# Mutating an antibody Fv against a bacterial DUF952 domain-containing protein

The target is a bacterial DUF952 domain-containing protein: MTTFIYHIAQRDVWDAAQESGLYHVESLVSEGFIHGSQYGQILKVANAFYRGQRDLVLLCIDAARIQADVYYEAPAHPDGVASPTDIHDADRFPHIYGALNIDAVVRVVDFPPGDDGTFALPKDIVK

The starting Fv has a heavy chain (HC) and a light chain (LC), each numbered sequentially: VH: QVQLQESGPGLVKPSETLSLTCTVSGGSVSSASWSWIRQPPGKGLEWIGYIFRRGITNYNPSLRSRVTISVDTSKNQFSLKLSSVTAADTAVYYCARLASSYYNGGTGLDIWGQGTMVTVSS VL: DIQMTQSPSSLSASVGDRVTITCQASQDIVKFLNWYQQKPGKAPKLLIYDASKLQTGVPSRFSGSGSGTDFTFTISSLQPEDIATYYCQQMYEFPLTFGLGTKVDIK

The predicted pose of the binder on its target:
Amino acid sequence: MTTFIYHIAQRDVWDAAQESGLYHVESLVSEGFIHGSQYGQILKVANAFYRGQRDLVLLCIDAARIQADVYYEAPAHPDGVASPTDIHDADRFPHIYGALNIDAVVRVVDFPPGDDGTFALPKDIVK
Amino acid sequence: QVQLQESGPGLVKPSETLSLTCTVSGGSVSSASWSWIRQPPGKGLEWIGYIFRRGITNYNPSLRSRVTISVDTSKNQFSLKLSSVTAADTAVYYCARLASSYYNGGTGLDIWGQGTMVTVSS
Amino acid sequence: DIQMTQSPSSLSASVGDRVTITCQASQDIVKFLNWYQQKPGKAPKLLIYDASKLQTGVPSRFSGSGSGTDFTFTISSLQPEDIATYYCQQMYEFPLTFGLGTKVDIK
């Protein structure tokens, strides 16, 4: 059984990773990890943070092939206190603590917004 | 509108520990990543390290054995300790915010304190 | 560590001149390069991020370009208030590293 992690990437940053074999994104230095999503979290993230943005691709990542450490962690809450026991496992987001080896990416699909700037799941996504 | 203010002694004796505090206002110390940077008089900028909001730290390898950065959420502050100082540690010390990594934000040290001069002298 | 080599170390130019500063990374950093301005006695100010994107409130005479290892910062028409030292900085990986700076003066 294959577990997938999904990541919304800028096309030019993904293209640059093909040259080096490693995907680097600014969150590695500003937050310490690459943001990932479970399947059911993709649209929540896209519509909250990427609304109207073009030139995006959706990376489908085989979690077993990721070389960096992966942790499923609660999202940050401003000024709130949340304990791990208050969070259902489905509410956790995969965080990749290191650059992503590109051979872990098994599918890449175009991820454009619709006319109103919101996103729908691509038909070609691996589940 | 997040604002940062450095505080601490301006004069530190050699071999002692330099201790600085950055007070965060207009935002939560828990909601971002924070950095310390220094600049010796007439010289360039040197990144000291940062602390991620969950307590994970990364330090410049050149300083790692002497540096501790920590957060005090109850006071909305983060701090720098640099042990065993010498005259080479004389510099202006800045605290700064690392911008959010999500695509719609700038990425860099987007908010800085005014800086505080620390002189290491007998 | 990624070394950032900045050229020139200093320059003098007249008001209205085009000023160009270069920054070279010791390895490919894609576009994760920032430019800061530091006026005497002040904290640095972020001008440009992601190699070419202008921070909000920064005058349009400032621009940046480049990718990979070679980056350029340009002031299209130098103004008296642009007297400062300019630094590049990579945001690709730890440790964060700066160029040594370029001091810009008016003749």

All structures and binding effects here are computed, and confirming them would take experiments.

## LC D50Y

Problem: LC D50 in CDR-L2 lies near target E26, another negative charge. What happens with tyrosine?

Solution: Predicted binding is far weaker, and no reliable pose emerges. Any relief from charge repulsion may be outweighed by the ring's bulk.

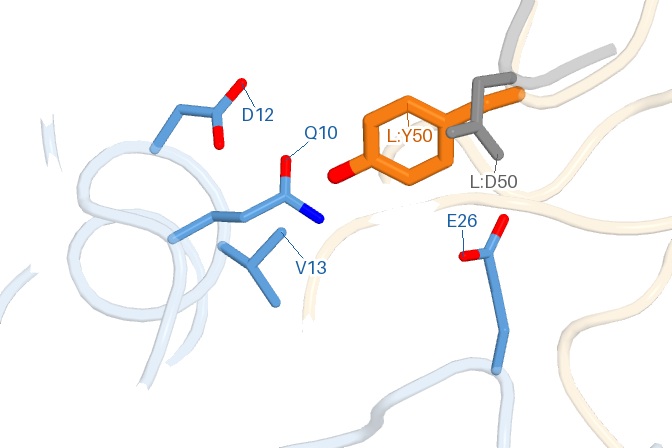
LC D50Y is overlaid on the earlier pose, with the old side chain gray, the new one orange, and target Q10, D12, V13 and E26 blue. Dashes in these pictures mark polar contacts in a single prediction; the discussion ignores those that don't recur across predictions.

## LC F32Y

Problem: LC F32 in CDR-L1 rests against target V13, V25 and E26. What does adding a hydroxyl do?

Solution: The mutant ranks far worse and cannot be placed with confidence. This partly nonpolar patch may offer the hydroxyl neither room nor a partner.

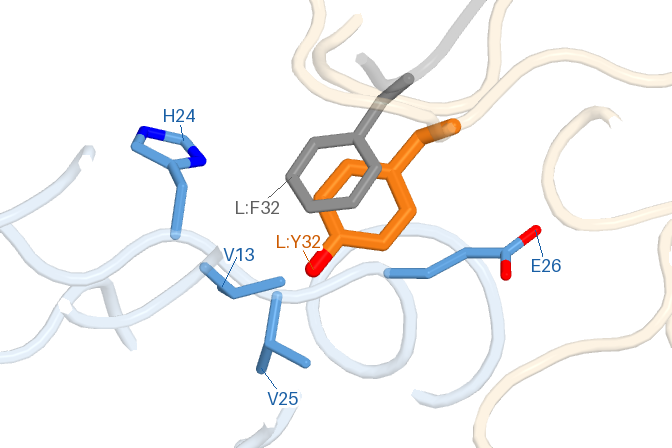
LC F32Y is shown with target V13, H24, V25 and E26.

## LC Y92H

Problem: LC Y92 in CDR-L3 lies against target H24. How does histidine compare?

Solution: The mutation is computed to be unfavorable, and the pose is uncertain. A smaller, more polar ring probably covers target H24 less well.

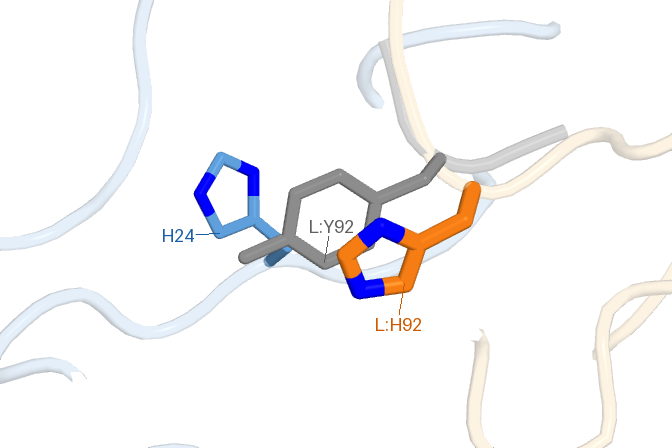
LC Y92H is shown beside target H24.

## LC M91Y

Problem: LC M91 in CDR-L3 contacts target V29. How does tyrosine fare there?

Solution: It is predicted to destabilize the complex greatly, leaving no dependable pose. A rigid ring may not fit where flexible methionine does.

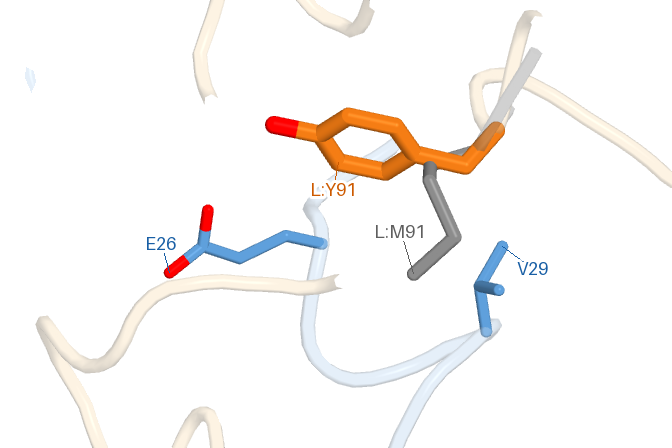
LC M91Y appears with target E26 and V29.

## LC Y92D

Problem: What if LC Y92, the ring against target H24, becomes aspartate?

Solution: This is expected to reduce affinity sharply, and the binding mode is unresolved. Together with the milder loss from histidine, it suggests that a broad aromatic surface matters here.

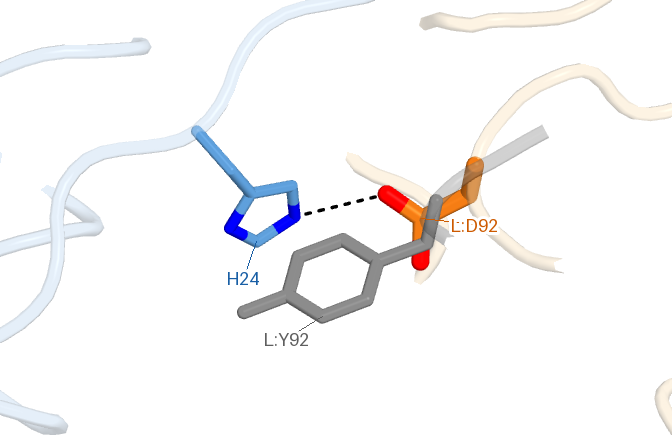
LC Y92D appears beside target H24.

## HC L98M

Problem: HC L98 in CDR-H3 touches target S30. What follows from making it methionine?

Solution: Predicted binding is stronger, and this mutant replaces the starting design as the incumbent, the best so far. HC M98 still touches target S30. An unbranched chain may settle more easily, though the contacts show no clear cause.

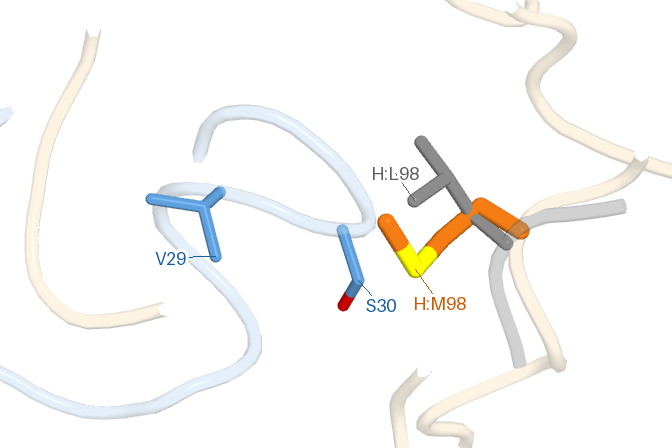
HC L98M is shown with target V29 and S30.

## HC Y103K

Problem: HC Y103 in CDR-H3 contacts target H35, V45, F49 and Y50, and its backbone hydrogen-bonds to that tyrosine. What does lysine do?

Solution: The mutant ranks worse than the incumbent. Lysine finds no lasting contact, although HC R53 gains a hydrogen bond to the target A74 backbone. The lost aromatic packing probably costs more than that bond returns.

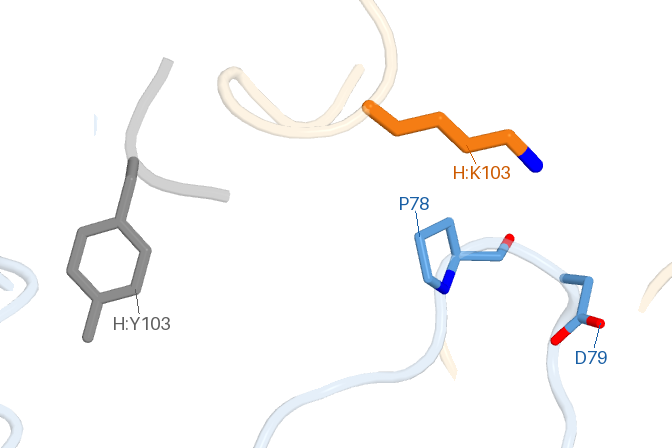
HC Y103K appears with target P78 and D79, with the old binder overlaid on the new pose.

## HC F52L

Problem: HC F52 in CDR-H2 lies along target V29, S30, E31 and G32. How does the smaller leucine compare?

Solution: The mutation is computed to be favorable and joins the incumbent. Leucine touches only target E31, but HC S101 gains a hydrogen bond to target E26 and HC Y103 reaches target A76. Less bulk may let CDR-H3 sit better.

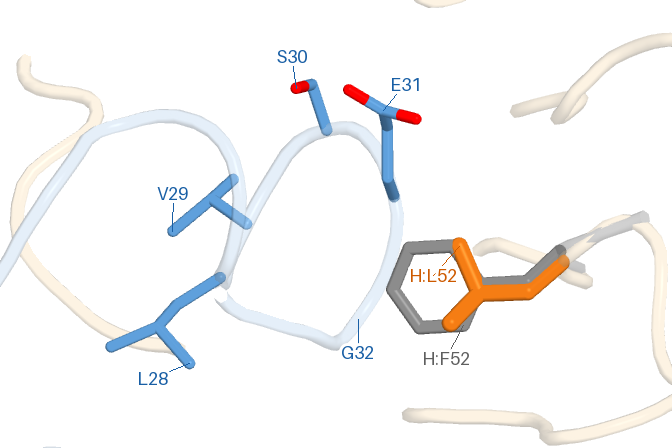
HC F52L is shown along target residues L28 to G32.

## HC Y50R

Problem: HC Y50 in CDR-H2 touches target V29 and hydrogen-bonds to its backbone. What changes with arginine?

Solution: The ranking is about the same, so the incumbent stays. Arginine keeps the hydrogen bond but loses the packing. Contacts of HC R54 with target E73 and LC L96 with target V29 also disappear. The hydrogen bond may be what counts most here.

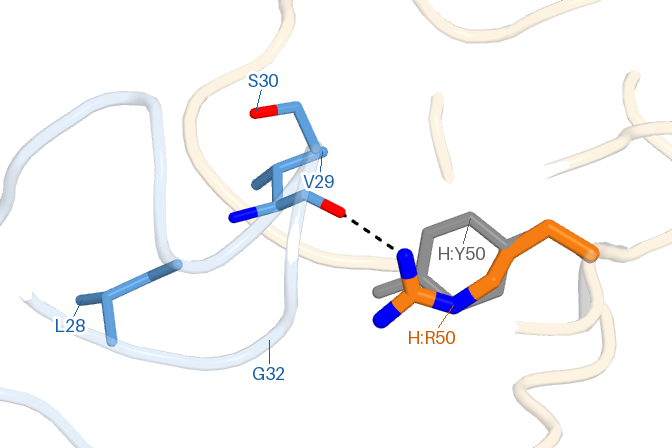
HC Y50R appears with target L28, V29, S30 and G32.

## LC F32S

Problem: LC F32 now spans target V13, H24, V25 and E26. What is the effect of serine?

Solution: Predicted binding is much weaker. Serine retains only target E26, and the pose shifts. HC Y102 loses target H35 and V45, and HC S101 loses its bond to target E26. HC V2, R53 and R54 gain contacts with target D79, A74 and Y71, respectively, apparently without compensating. Given the tyrosine result, this patch seems to need phenylalanine's size and nonpolar character.

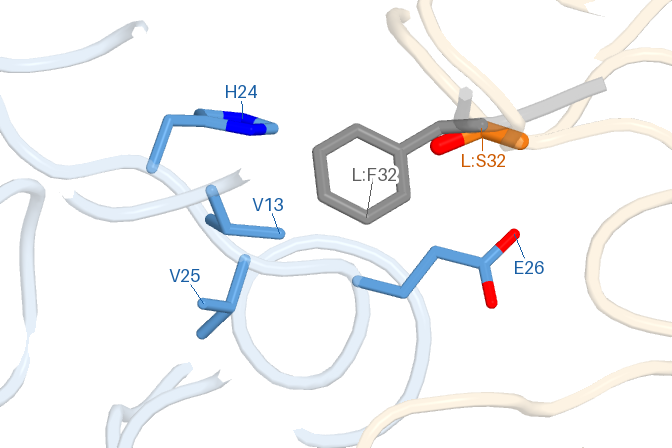
LC F32S is shown with target V13, H24, V25 and E26.

## HC Y102H

Problem: In the incumbent, HC Y102 of CDR-H3 sits against target H35, V45 and F49. How does histidine fare?

Solution: It is expected to reduce affinity. Histidine holds no consistent contact and the pose moves, separating HC R54, S100 and Y103 from target E73, E31 and A76, respectively. The larger ring likely anchors the loop on this mostly hydrophobic patch.

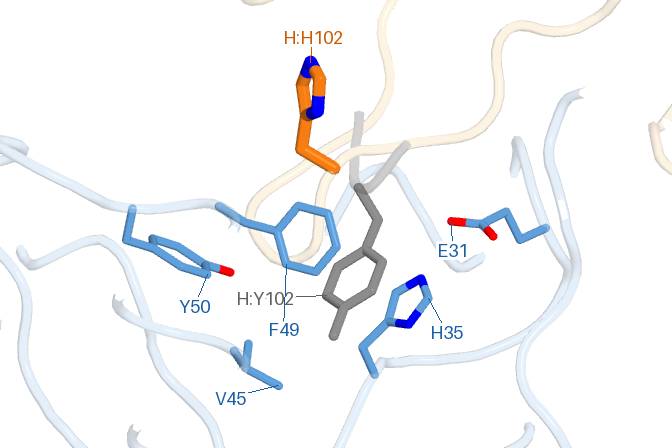
HC Y102H appears with target E31, H35, V45, F49 and Y50.

## LC F94L

Problem: LC F94 in CDR-L3 presses against target V29. What does leucine do here?

Solution: It is predicted to stabilize the complex and is carried forward. Leucine only grazes target V29, and LC L96 loosens from the same residue. These reduced contacts do not explain the gain.

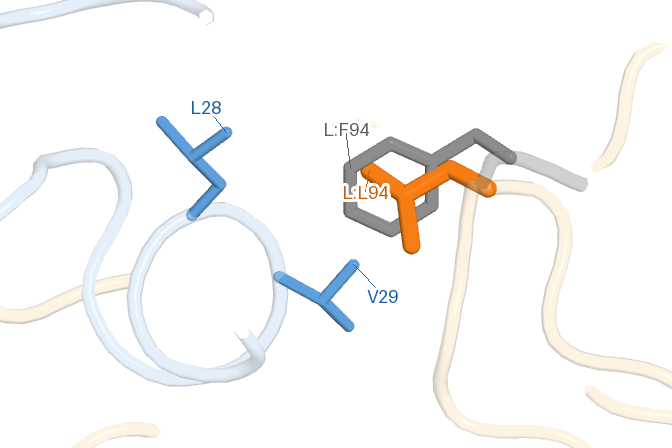
LC F94L is shown with target L28 and V29.

## HC N104P

Problem: HC N104 in CDR-H3 has no persistent contact with the target. What happens with proline?

Solution: The mutant ranks worse. Proline makes no lasting contact either, while LC D50 gains a hydrogen bond to target Q10. The contacts leave the loss unexplained, but proline may restrict the loop's shape.

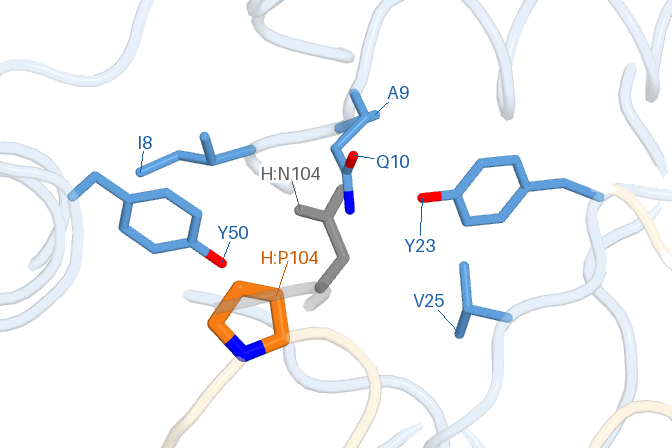
HC N104P appears with target I8, A9, Q10, Y23, V25 and Y50.

## LC L96S

Problem: LC L96 in CDR-L3 now just brushes target V29. How does serine compare?

Solution: The mutation is computed to be highly unfavorable, with no trustworthy pose. So slight a contact hardly accounts for this. Leucine may instead support the loop or the junction between the antibody chains.

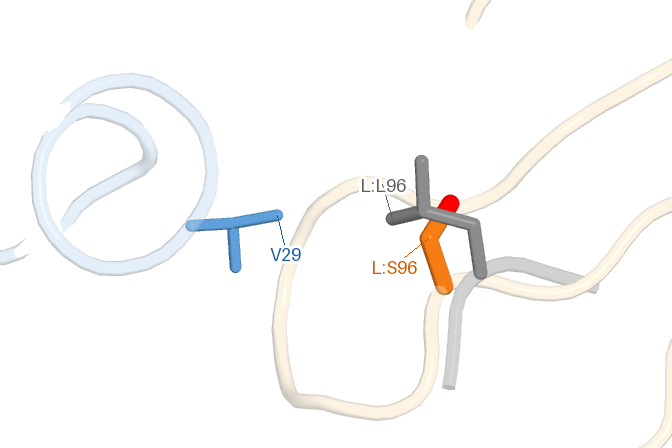
LC L96S is shown beside target V29.

## HC S28P

Problem: HC S28 in CDR-H1 makes glancing contact with target D79. What does proline change?

Solution: Predicted binding is essentially unchanged, and the incumbent remains. Proline has no regular target contact, suggesting that the original one contributes little.

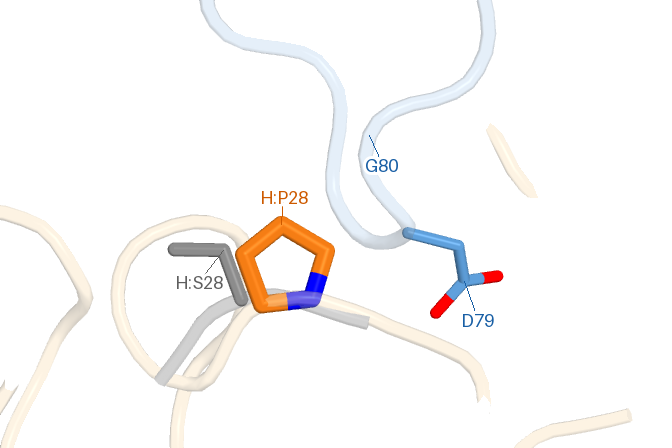
HC S28P appears with target D79 and G80.

## HC S31Q

Problem: HC S31 in CDR-H1 skims target H77, P78 and D79. What follows from glutamine?

Solution: The mutation is expected to enhance affinity and enters the incumbent. Glutamine rests on target H77 and hydrogen-bonds to its backbone. The pose shifts, bringing HC V2 against target D79 and HC R54 against target Y97, while HC R97 hydrogen-bonds to the target P78 backbone. The longer polar side chain probably bridges a gap that serine cannot.

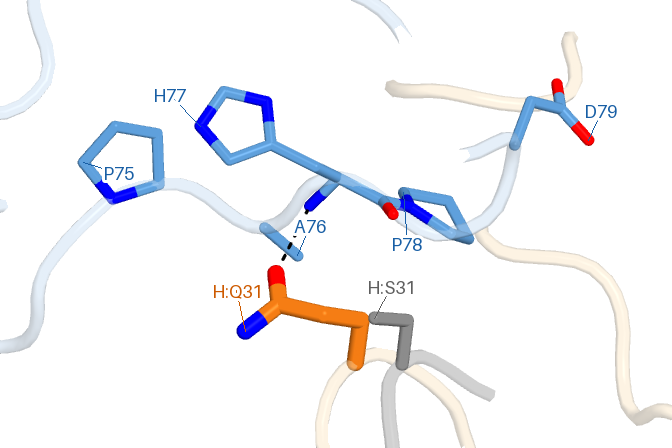
HC S31Q is shown along target residues P75 to D79.

## HC Y50R in a changed background

Problem: With LC F94L and HC S31Q in place, HC Y50 still touches target V29 and bonds to its backbone. How does arginine fare now?

Solution: Again the mutant ranks about level and is not kept. The hydrogen bond survives without the packing, which supports the idea that either donor serves.

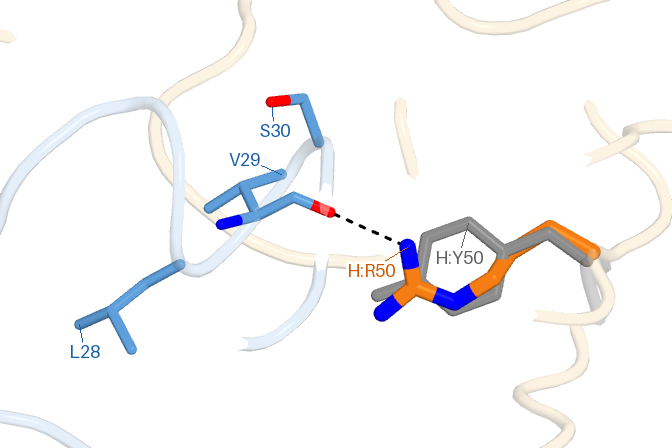
HC Y50R appears with target L28, V29 and S30.

## HC S31Q+F52L+L98M with LC F94L

The best design overall carries these four mutations and ranks far better than the start, with a confidently predicted interface.

Its sequence is: VH: QVQLQESGPGLVKPSETLSLTCTVSGGSVSQASWSWIRQPPGKGLEWIGYILRRGITNYNPSLRSRVTISVDTSKNQFSLKLSSVTAADTAVYYCARMASSYYNGGTGLDIWGQGTMVTVSS VL: DIQMTQSPSSLSASVGDRVTITCQASQDIVKFLNWYQQKPGKAPKLLIYDASKLQTGVPSRFSGSGSGTDFTFTISSLQPEDIATYYCQQMYELPLTFGLGTKVDIK

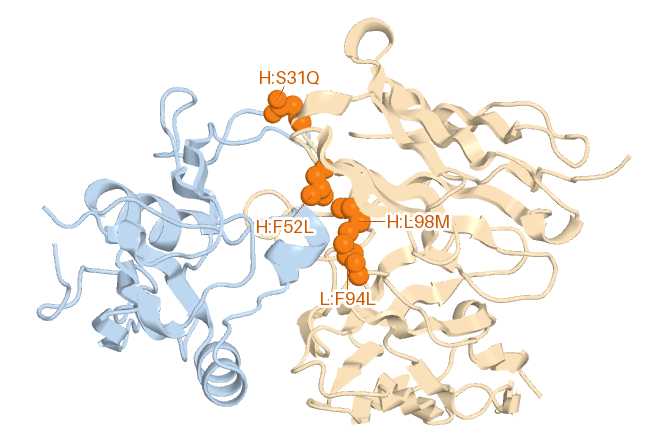
The final complex has the target in pale blue, the binder in pale orange, and side chains that differ from the start as orange spheres.

## What this target wants from a binder

The predictions favor aromatic side chains at the main packing sites: LC F32 on target V13 and H24 to E26, LC Y92 on target H24, and HC Y102 and Y103 around target F49. Near target V29 to E31, they favor aliphatic side chains, with methionine at LC 91 and HC 98 and leucine at LC 94, LC 96 and HC 52.

They also favor polar groups that reach the target's backbone: glutamine at HC 31 for target H77, and tyrosine or arginine at HC 50 for target V29. In the final model, LC K31, HC R54 and HC R97 form salt bridges with target D12, E73 and D79, respectively, and HC S100 and S101 hydrogen-bond to target E31, though no mutant tests these positions.

The predictions argue against smaller or more polar replacements for the four aromatic anchors, even an added hydroxyl at LC 32, and against tyrosine at LC 50 or LC 91. They also disfavor proline at HC 104 and serine at LC 96, so a residue with little target contact is not necessarily free to change.